# Design review: a minibinder for an Actinomyces alanyl-tRNA synthetase domain protein

The surface covered by the binder took in a short polar helix, neighbouring loops bearing acidic and aromatic side chains, and strands with hydrophobic residues flanked by charged ones. It belonged to an alanyl-tRNA synthetase class IIc N-terminal domain-containing protein from Actinomyces, of which the sequence here may be a single domain.

Target sequence: MNAKDLPPTDLLYNDDPYAAECEASVIAASGDDLVLDRTVFYPEGGGQAADSGTLNGIPVHRLERVTISERSTPEGIPIPLESTVVHTVPDHGLVAGDRAHLVLDWERSRSPAAGLTCGA

The starting design, a helical minibinder of 73 residues: QTRKEKFKLFEELMEKAKDEFPELGLDPEEFNTKYKKKFRRVFISFLHENPKYFKKFTAKEFVKMFKIVKENQ

Backbone model:
Amino acid sequence: MNAKDLPPTDLLYNDDPYAAECEASVIAASGDDLVLDRTVFYPEGGGQAADSGTLNGIPVHRLERVTISERSTPEGIPIPLESTVVHTVPDHGLVAGDRAHLVLDWERSRSPAAGLTCGA
Amino acid sequence: QTRKEKFKLFEELMEKAKDEFPELGLDPEEFNTKYKKKFRRVFISFLHENPKYFKKFTAKEFVKMFKIVKENQ
């Protein structure tokens, strides 16, 4: 599967910092790898670990972000314009066109919707 | 940095740039309906890949990013 040839994924974590759950459609499936039309899972990047959670109750093994298009500033800094996320989910049993239910694990994620209480 | 902190920085830079860079304020209704959502998505993704910019990103750089997003929409 060449993820760069697929439509971009709606990265719901970029729209709503509290998005913890969603329904998605499978765009492509290859072995344990899935590309979805949307996701709540933040992939690894910039030295930060990816989110944790489940897809149809199955723990997500890996989240890889694939940049589809980008433009660089004159200084050479890449600006990601469109991306997709490859979800590795062992034995998911899904094919393109199927529906999937994604649930974020806030206790294990690096970017929780509710911040820790400051003070007291 | 947290997701919430990245969204807050976006809104802070929006306010600062709006007063100093008319490209963001020329038609607020058009900006809010056509460009803001995609621009925010790009900004948040950029900070995720480049966390060192979280406290160093300027209003001038913010406007440059918007111009790139607008040109590629």
């Amino acid at each position: 599967m060449n993820a760069k040839d697929l439509p971009p994924t709606d990265l719901l974590y970029n729209d709503d910092p509290y998005a913890a759950e969603c329904e998605a459609s499978v765009i492509a499936a290859s072995g344990d790898d899935l590309v979805l039309d949307r996701t709540v899972f933040y992939p690894e990047g910039g030295g930060q670990a990816a989110d944790s959670g489940t897809l149809n109750g199955i723990p997500v093994h890996r989240l890889e972000r694939v940049t589809i298009s980008e433009r660089s500033t004159p200084e050479g800094i890449p600006i990601p314009l469109e991306s997709t996320v490859v979800h590795t989910v062992p034995d998911h049993g899904l094919v393109a066109g199927d529906r999937a239910h994604l649930v974020l694990d806030w206790e294990r994620s690096r970017s929780p919707a509710a911040g820790l209480t400051c003070g007291a | 940095q947290t997701r919430k902190e990245k969204f807050k920085l976006f809104e802070e830079l929006m306010e600062k740039a709006k007063d100093e860079f008319p490209e963001l304020g020329l038609d607020p209704e058009e900006f809010n309906t056509k460009y803001k959502k995609k621009f925010r998505r790009v900004f948040i993704s950029f900070l995720h890949e480049n966390p060192k910019y979280f406290k160093k990103f300027t209003a001038k750089e913010f406007v440059k990013m918007f111009k790139i997003v607008k040109e590629n929409q």

All structures and outcomes below came from computation, so they are plausible predictions that no measurement has checked.

At the start, the binder's first helix lay against the target around Pro17 and Tyr42. Its second helix reached from target Asn14 and Asp15 to the hydrophobic stretch between Ile77 and Leu81, and its third and fourth helices also met the strands. A script chose the mutations, and each variant was built on the running best and compared with it.

## 1. p.Phe46Tyr

The p.Phe46Tyr mutation in the second helix was predicted to destabilize the complex. Binder Phe46 had rested against target Ile77, Ile79 and Pro80, whereas the tyrosine could not be placed reliably. A hydroxyl may have been hard to accommodate on this nonpolar patch, although there was no dependable structure to confirm it.

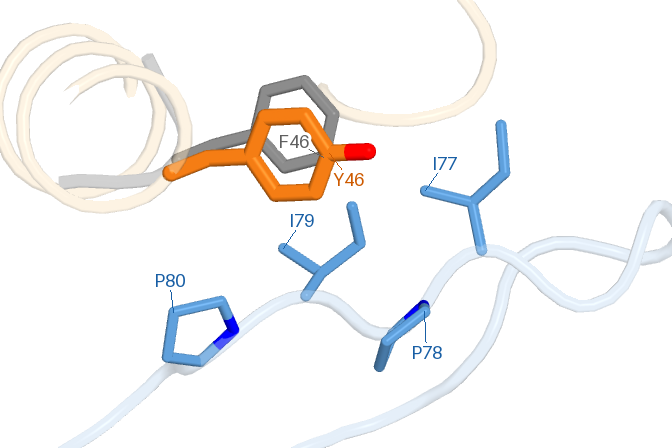
The p.Phe46Tyr site, with the old side chain in gray, the new one in orange and target Ile77, Pro78, Ile79 and Pro80 in blue. Only one of the repeated predictions is pictured each time, with dashes for its possible hydrogen bonds; the description keeps to bonds found in a majority of the models.

## 2. p.Tyr53Val

In the third helix, p.Tyr53Val left predicted affinity about the same and was not kept. Valine gave up the tyrosine's contact with target Ile77, and binder Phe46 lost touch with target Pro80. Neither contact appeared essential in this setting.

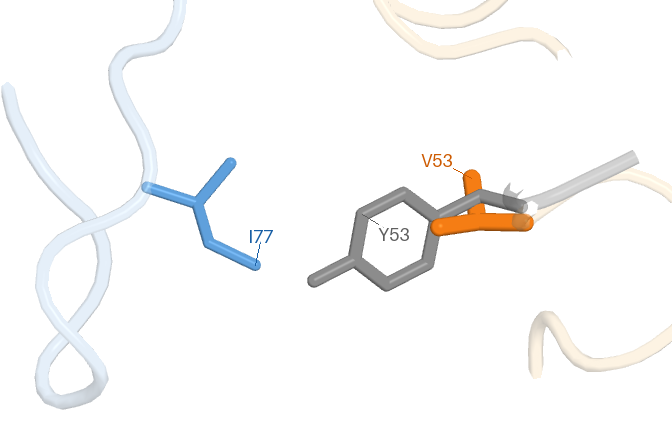
The p.Tyr53Val mutation beside target Ile77.

## 3. p.Ile44Leu

With p.Ile44Leu in the second helix, the design was predicted to bind better and became the running best. Leucine lay against target Asn14, as isoleucine had. Elsewhere, binder His48 gained contact with target Arg65 and binder Pro51 with target Gly46, while binder Arg3 lost target Pro17 and its hydrogen bonds to the Ala19 and Val40 backbone. Moving the side-chain branch away from the backbone generally suits a helix, and may have let this one settle differently.

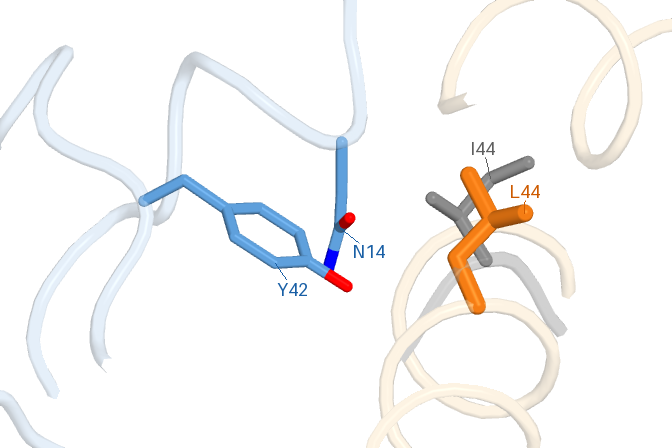
The p.Ile44Leu mutation with target Asn14 and Tyr42.

## 4. p.Phe7Trp + p.Lys37Arg

The pair p.Phe7Trp + p.Lys37Arg came out behind in the prediction. In the first helix, binder Phe7 had covered target Asn14 through Pro17, and tryptophan no longer touched Asp16. In the second helix, arginine formed a salt bridge with target Asp15, which lysine had only grazed. This variant alone could not show which mutation was responsible.

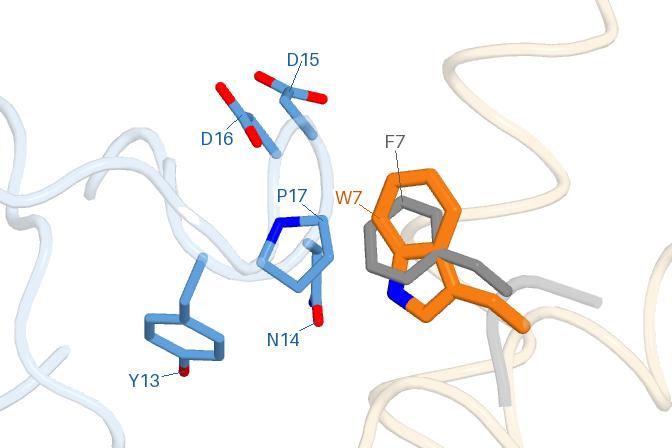
The p.Phe7Trp mutation with target Tyr13 through Pro17.

## 5. p.Phe7Trp

On its own, p.Phe7Trp lowered predicted affinity. The contact with target Asp16 again disappeared, and binder Arg41 stopped leaning on target Asn14. The larger ring probably fitted this surface less well than phenylalanine. It could have accounted for the previous result, leaving the value of p.Lys37Arg unknown.

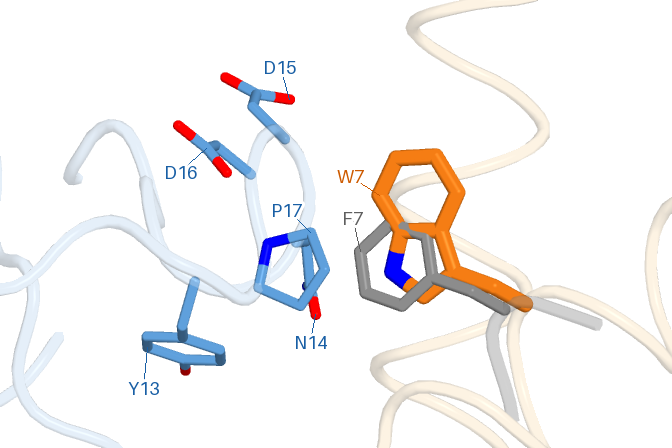
The lone p.Phe7Trp mutation beside target Tyr13, Asn14, Asp15, Asp16 and Pro17.

## 6. p.Gln1Met

At the binder's N-terminus, p.Gln1Met was predicted to be harmful. Binder Gln1 had made a backbone hydrogen bond to target Gln48, a residue that methionine only brushed. Binder His48 also lost target Arg65, while binder Arg3 regained target Pro17. The variant seemed to give up a polar attachment for little hydrophobic burial.

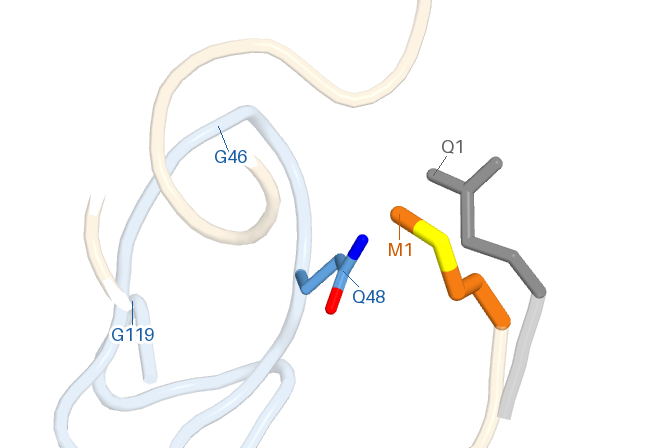
The p.Gln1Met mutation with target Gly46, Gln48 and Gly119.

## 7. p.Asn72Val

The fourth-helix mutation p.Asn72Val was predicted to be harmless but brought no gain, and was not kept. Valine replaced a hydrogen bond to target Arg71 with nonpolar contact and stayed against target Leu81. Binder Arg3 traded target Tyr42 for Tyr13, Pro17 and the Val40 backbone, and binder His48 lost target Arg65. These exchanges may have roughly cancelled.

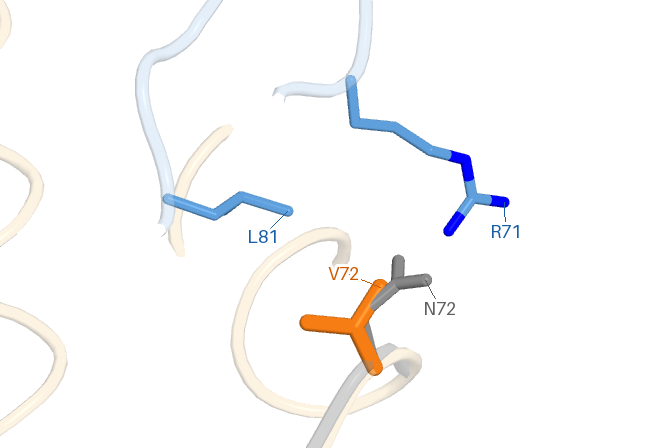
The p.Asn72Val mutation beside target Arg71 and Leu81.

## 8. p.Lys8Glu

Reversing a first-helix charge with p.Lys8Glu made no appreciable difference to the prediction, and the running best stayed as it was. Neither side chain made lasting contact with the target, which probably explained the tolerance.

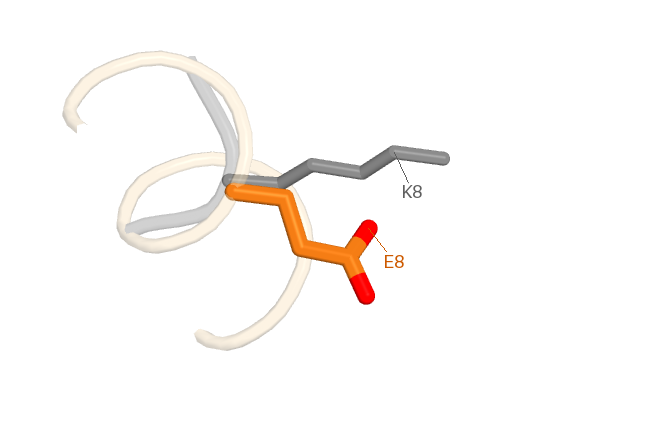
The p.Lys8Glu mutation, with no target residue near enough to be drawn.

## 9. p.Lys4Pro

The p.Lys4Pro variant came out level in the prediction and was not carried forward. Proline sat against target Pro17 and Tyr18, which lysine had scarcely reached, and binder Arg3 also met target Pro17. Proline is often tolerated near the beginning of a helix, as here, but the added contact brought no evident benefit.

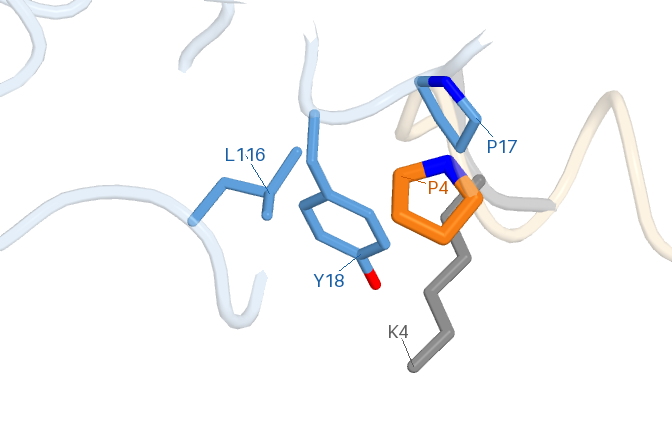
The p.Lys4Pro mutation with target Pro17, Tyr18 and Leu116.

## 10. p.Leu44Lys + p.Tyr53Trp

Predicted affinity was far lower with p.Leu44Lys + p.Tyr53Trp. Lysine still touched target Asn14, and tryptophan made fuller contact with target Ile77 than tyrosine had. Binder Arg3 gained target Tyr13, but binder Lys6 lost its hydrogen bond to target Gln48, and binder Arg41 no longer lay against target Asn14. A charge in place of an interface leucine could have been costly, though its effect was not separated from that of the bulky tryptophan.

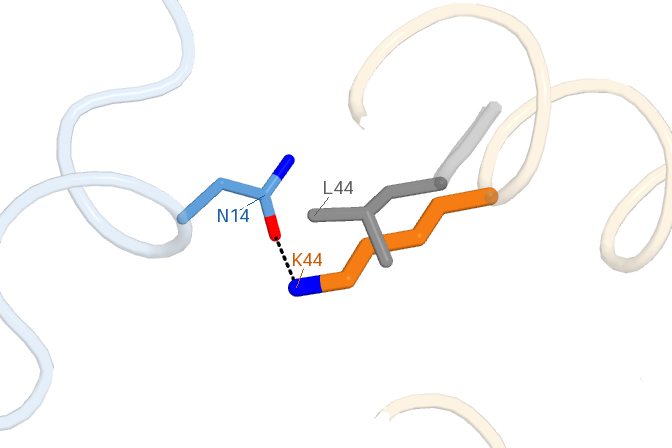
The p.Leu44Lys mutation beside target Asn14.

## 11. p.Phe7Leu + p.Arg41Val

Together, p.Phe7Leu + p.Arg41Val were predicted to destabilize the complex. Leucine retained only target Pro17 from the phenylalanine's footprint. Binder Arg41 had formed salt bridges with target Asp10 and Asp15 and a backbone hydrogen bond to Asn14, whereas valine hardly reached that helix. New contacts, including a salt bridge from binder Arg40 to target Asp15, did not compensate. Either shortened side chain could have caused the decline.

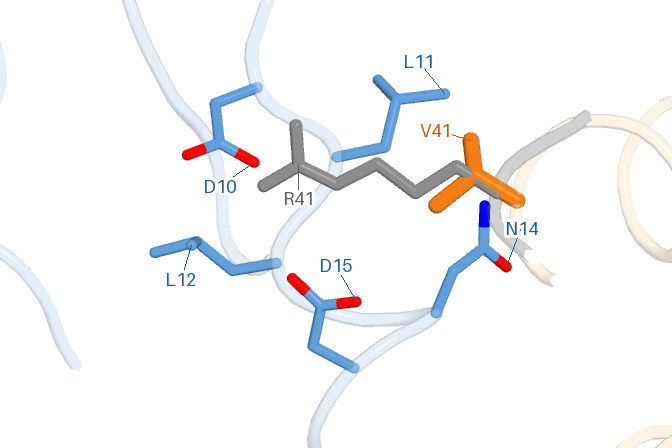
The p.Arg41Val mutation with target Asp10, Leu11, Leu12, Asn14 and Asp15.

## 12. p.Leu44Gln

The p.Leu44Gln variant was predicted to bind worse. Glutamine stayed against target Asn14, but binder Arg41 and Ser45 lost their hydrogen bonds to that residue, and binder Lys6 lost its bond to target Gln48. Added packing by binder Arg3 and Asn72 did not make up the difference. Leucine may therefore have helped to position its neighbours for hydrogen bonding.

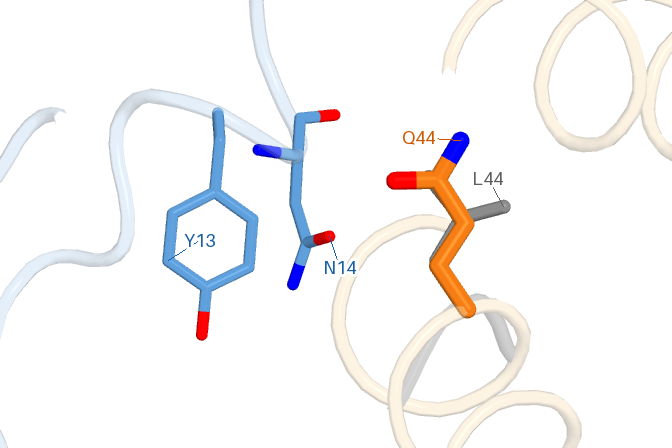
The p.Leu44Gln mutation with target Tyr13 and Asn14.

## 13. p.Leu44His + p.Asn72Gln

Combining p.Leu44His + p.Asn72Gln was predicted to be harmful. Histidine made its own hydrogen bond to target Asn14, but binder Arg41 and Ser45 lost theirs, with Ser45 now touching target Pro80. At binder position 72, glutamine kept target Leu81 and dropped the hydrogen bond to target Arg71. The disturbance around target Asn14 resembled that of p.Leu44Gln, although either mutation could have contributed.

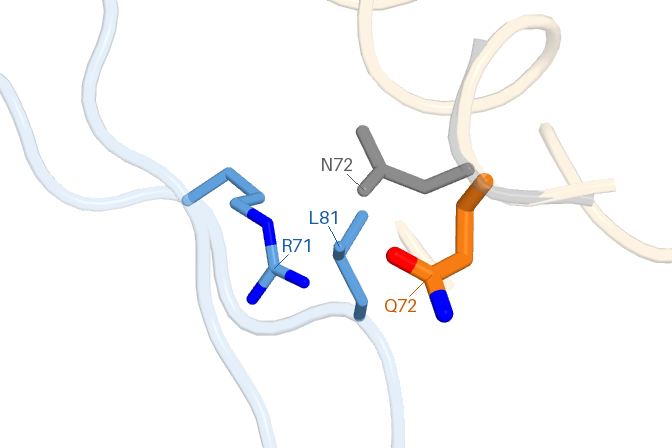
The p.Asn72Gln mutation beside target Arg71 and Leu81.

## 14. p.Leu44Tyr

With p.Leu44Tyr, the design fell behind the running best in the prediction. Tyrosine preserved the contact with target Asn14, yet the hydrogen bonds from binder Arg41 to target Asn14 and from binder Lys6 to target Gln48 disappeared. Binder Arg3 shifted from target Tyr42 to Pro17, and binder Ser45 met target Pro80. Merely touching target Asn14 was apparently not enough if the surrounding bonds were disturbed.

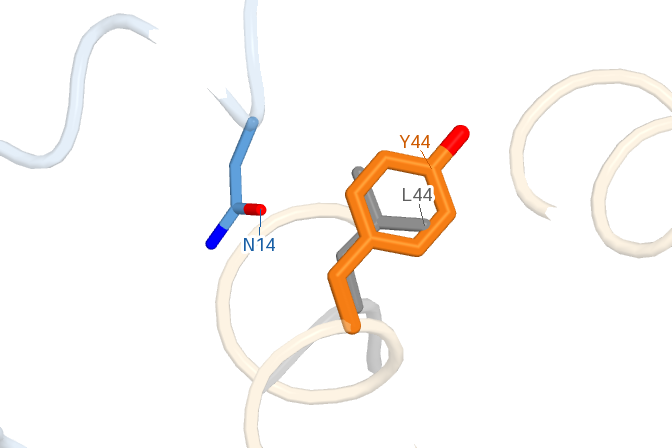
The p.Leu44Tyr mutation next to target Asn14.

## 15. p.Phe46Met

The p.Phe46Met mutation was predicted to stabilize the complex greatly, and joined p.Ile44Leu in the running best. Methionine kept target Ile77 and Pro80 and exchanged Ile79 for Pro78, while binder Val42 took up target Ile79. Further along the second helix, binder Lys37 met target Asp15 and binder Arg40 hydrogen-bonded to the target Asn14 backbone, although binder His48 lost target Arg65. A flexible nonpolar chain may have followed this strand better than the rigid ring of phenylalanine or tyrosine, letting the helix sit more snugly.

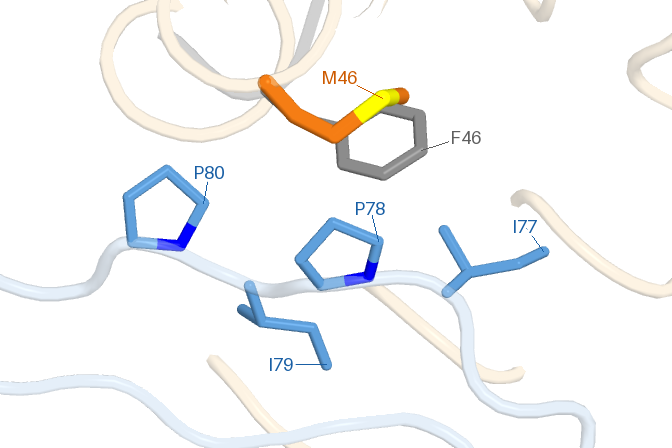
The p.Phe46Met mutation with target Ile77, Pro78, Ile79 and Pro80.

## 16. p.Ser45Thr + p.His48Gln

Predicted affinity was higher with p.Ser45Thr + p.His48Gln, and both second-helix mutations were kept. Threonine preserved the serine's hydrogen bond to target Asn14 and added contact with Arg65 and Pro80, plausibly through its extra methyl group. Glutamine held on to target Tyr42, Gly45 and the hydrogen bond to the Pro43 backbone, but lost the hydrogen bonds with Gly45 and Gly46. Binder Lys6 also lost its bond to target Tyr42. The contacts suggested a gain from threonine, but neither mutation was tested alone.

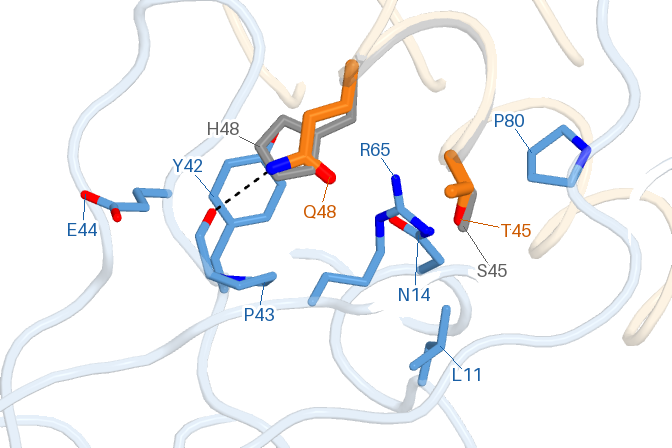
The p.Ser45Thr + p.His48Gln pair with target Leu11, Asn14, Tyr42, Pro43, Glu44, Arg65 and Pro80.

## The resulting design and the target's preferences

The best design overall carried p.Ile44Leu + p.Ser45Thr + p.Phe46Met + p.His48Gln, all in the second helix. It was predicted to bind far better than the starting design, and its interface was modelled with confidence.

Final sequence: QTRKEKFKLFEELMEKAKDEFPELGLDPEEFNTKYKKKFRRVFLTMLQENPKYFKKFTAKEFVKMFKIVKENQ

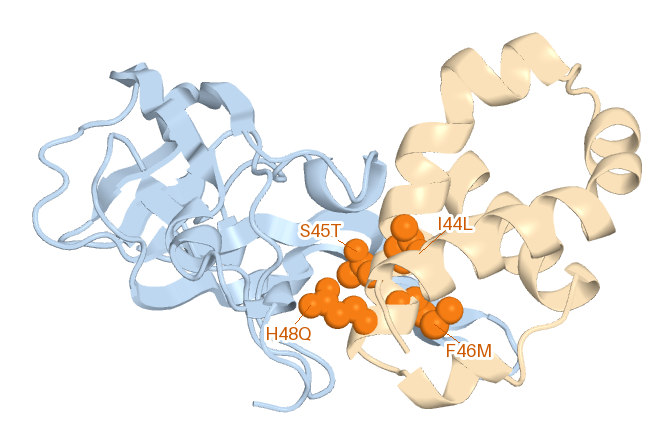
The whole final complex, with the target in pale blue, the binder in pale orange and the side chains that differ from the start as orange spheres.

The predictions favored a second helix that bridged the target's polar helix and its hydrophobic strand. Against target Ile77 through Pro80, binder position 46 did best with flexible, nonpolar methionine, less well with phenylalanine and worse with tyrosine. Beside target Asn14, binder position 44 favored leucine over isoleucine, glutamine and tyrosine, and paired mutations placing lysine or histidine there also fell behind. Binder Thr45 and Gln48 were favored as a pair, offering hydrogen bonds to target Asn14 and the Pro43 backbone.

Around that core, the predictions supported keeping binder Phe7 over target Asn14 through Pro17, and binder Gln1 beside target Gln48. The long, positive binder Arg41 suited target Asp10 and Asp15, although it was never changed alone. Binder positions 4, 8, 53 and 72 tolerated the single mutations tried without benefiting. The changes to avoid, as modelled, were a larger ring at binder position 7, polar or bulky replacements for binder Leu44, and those that loosened the hold of binder Arg41 on target Asn14.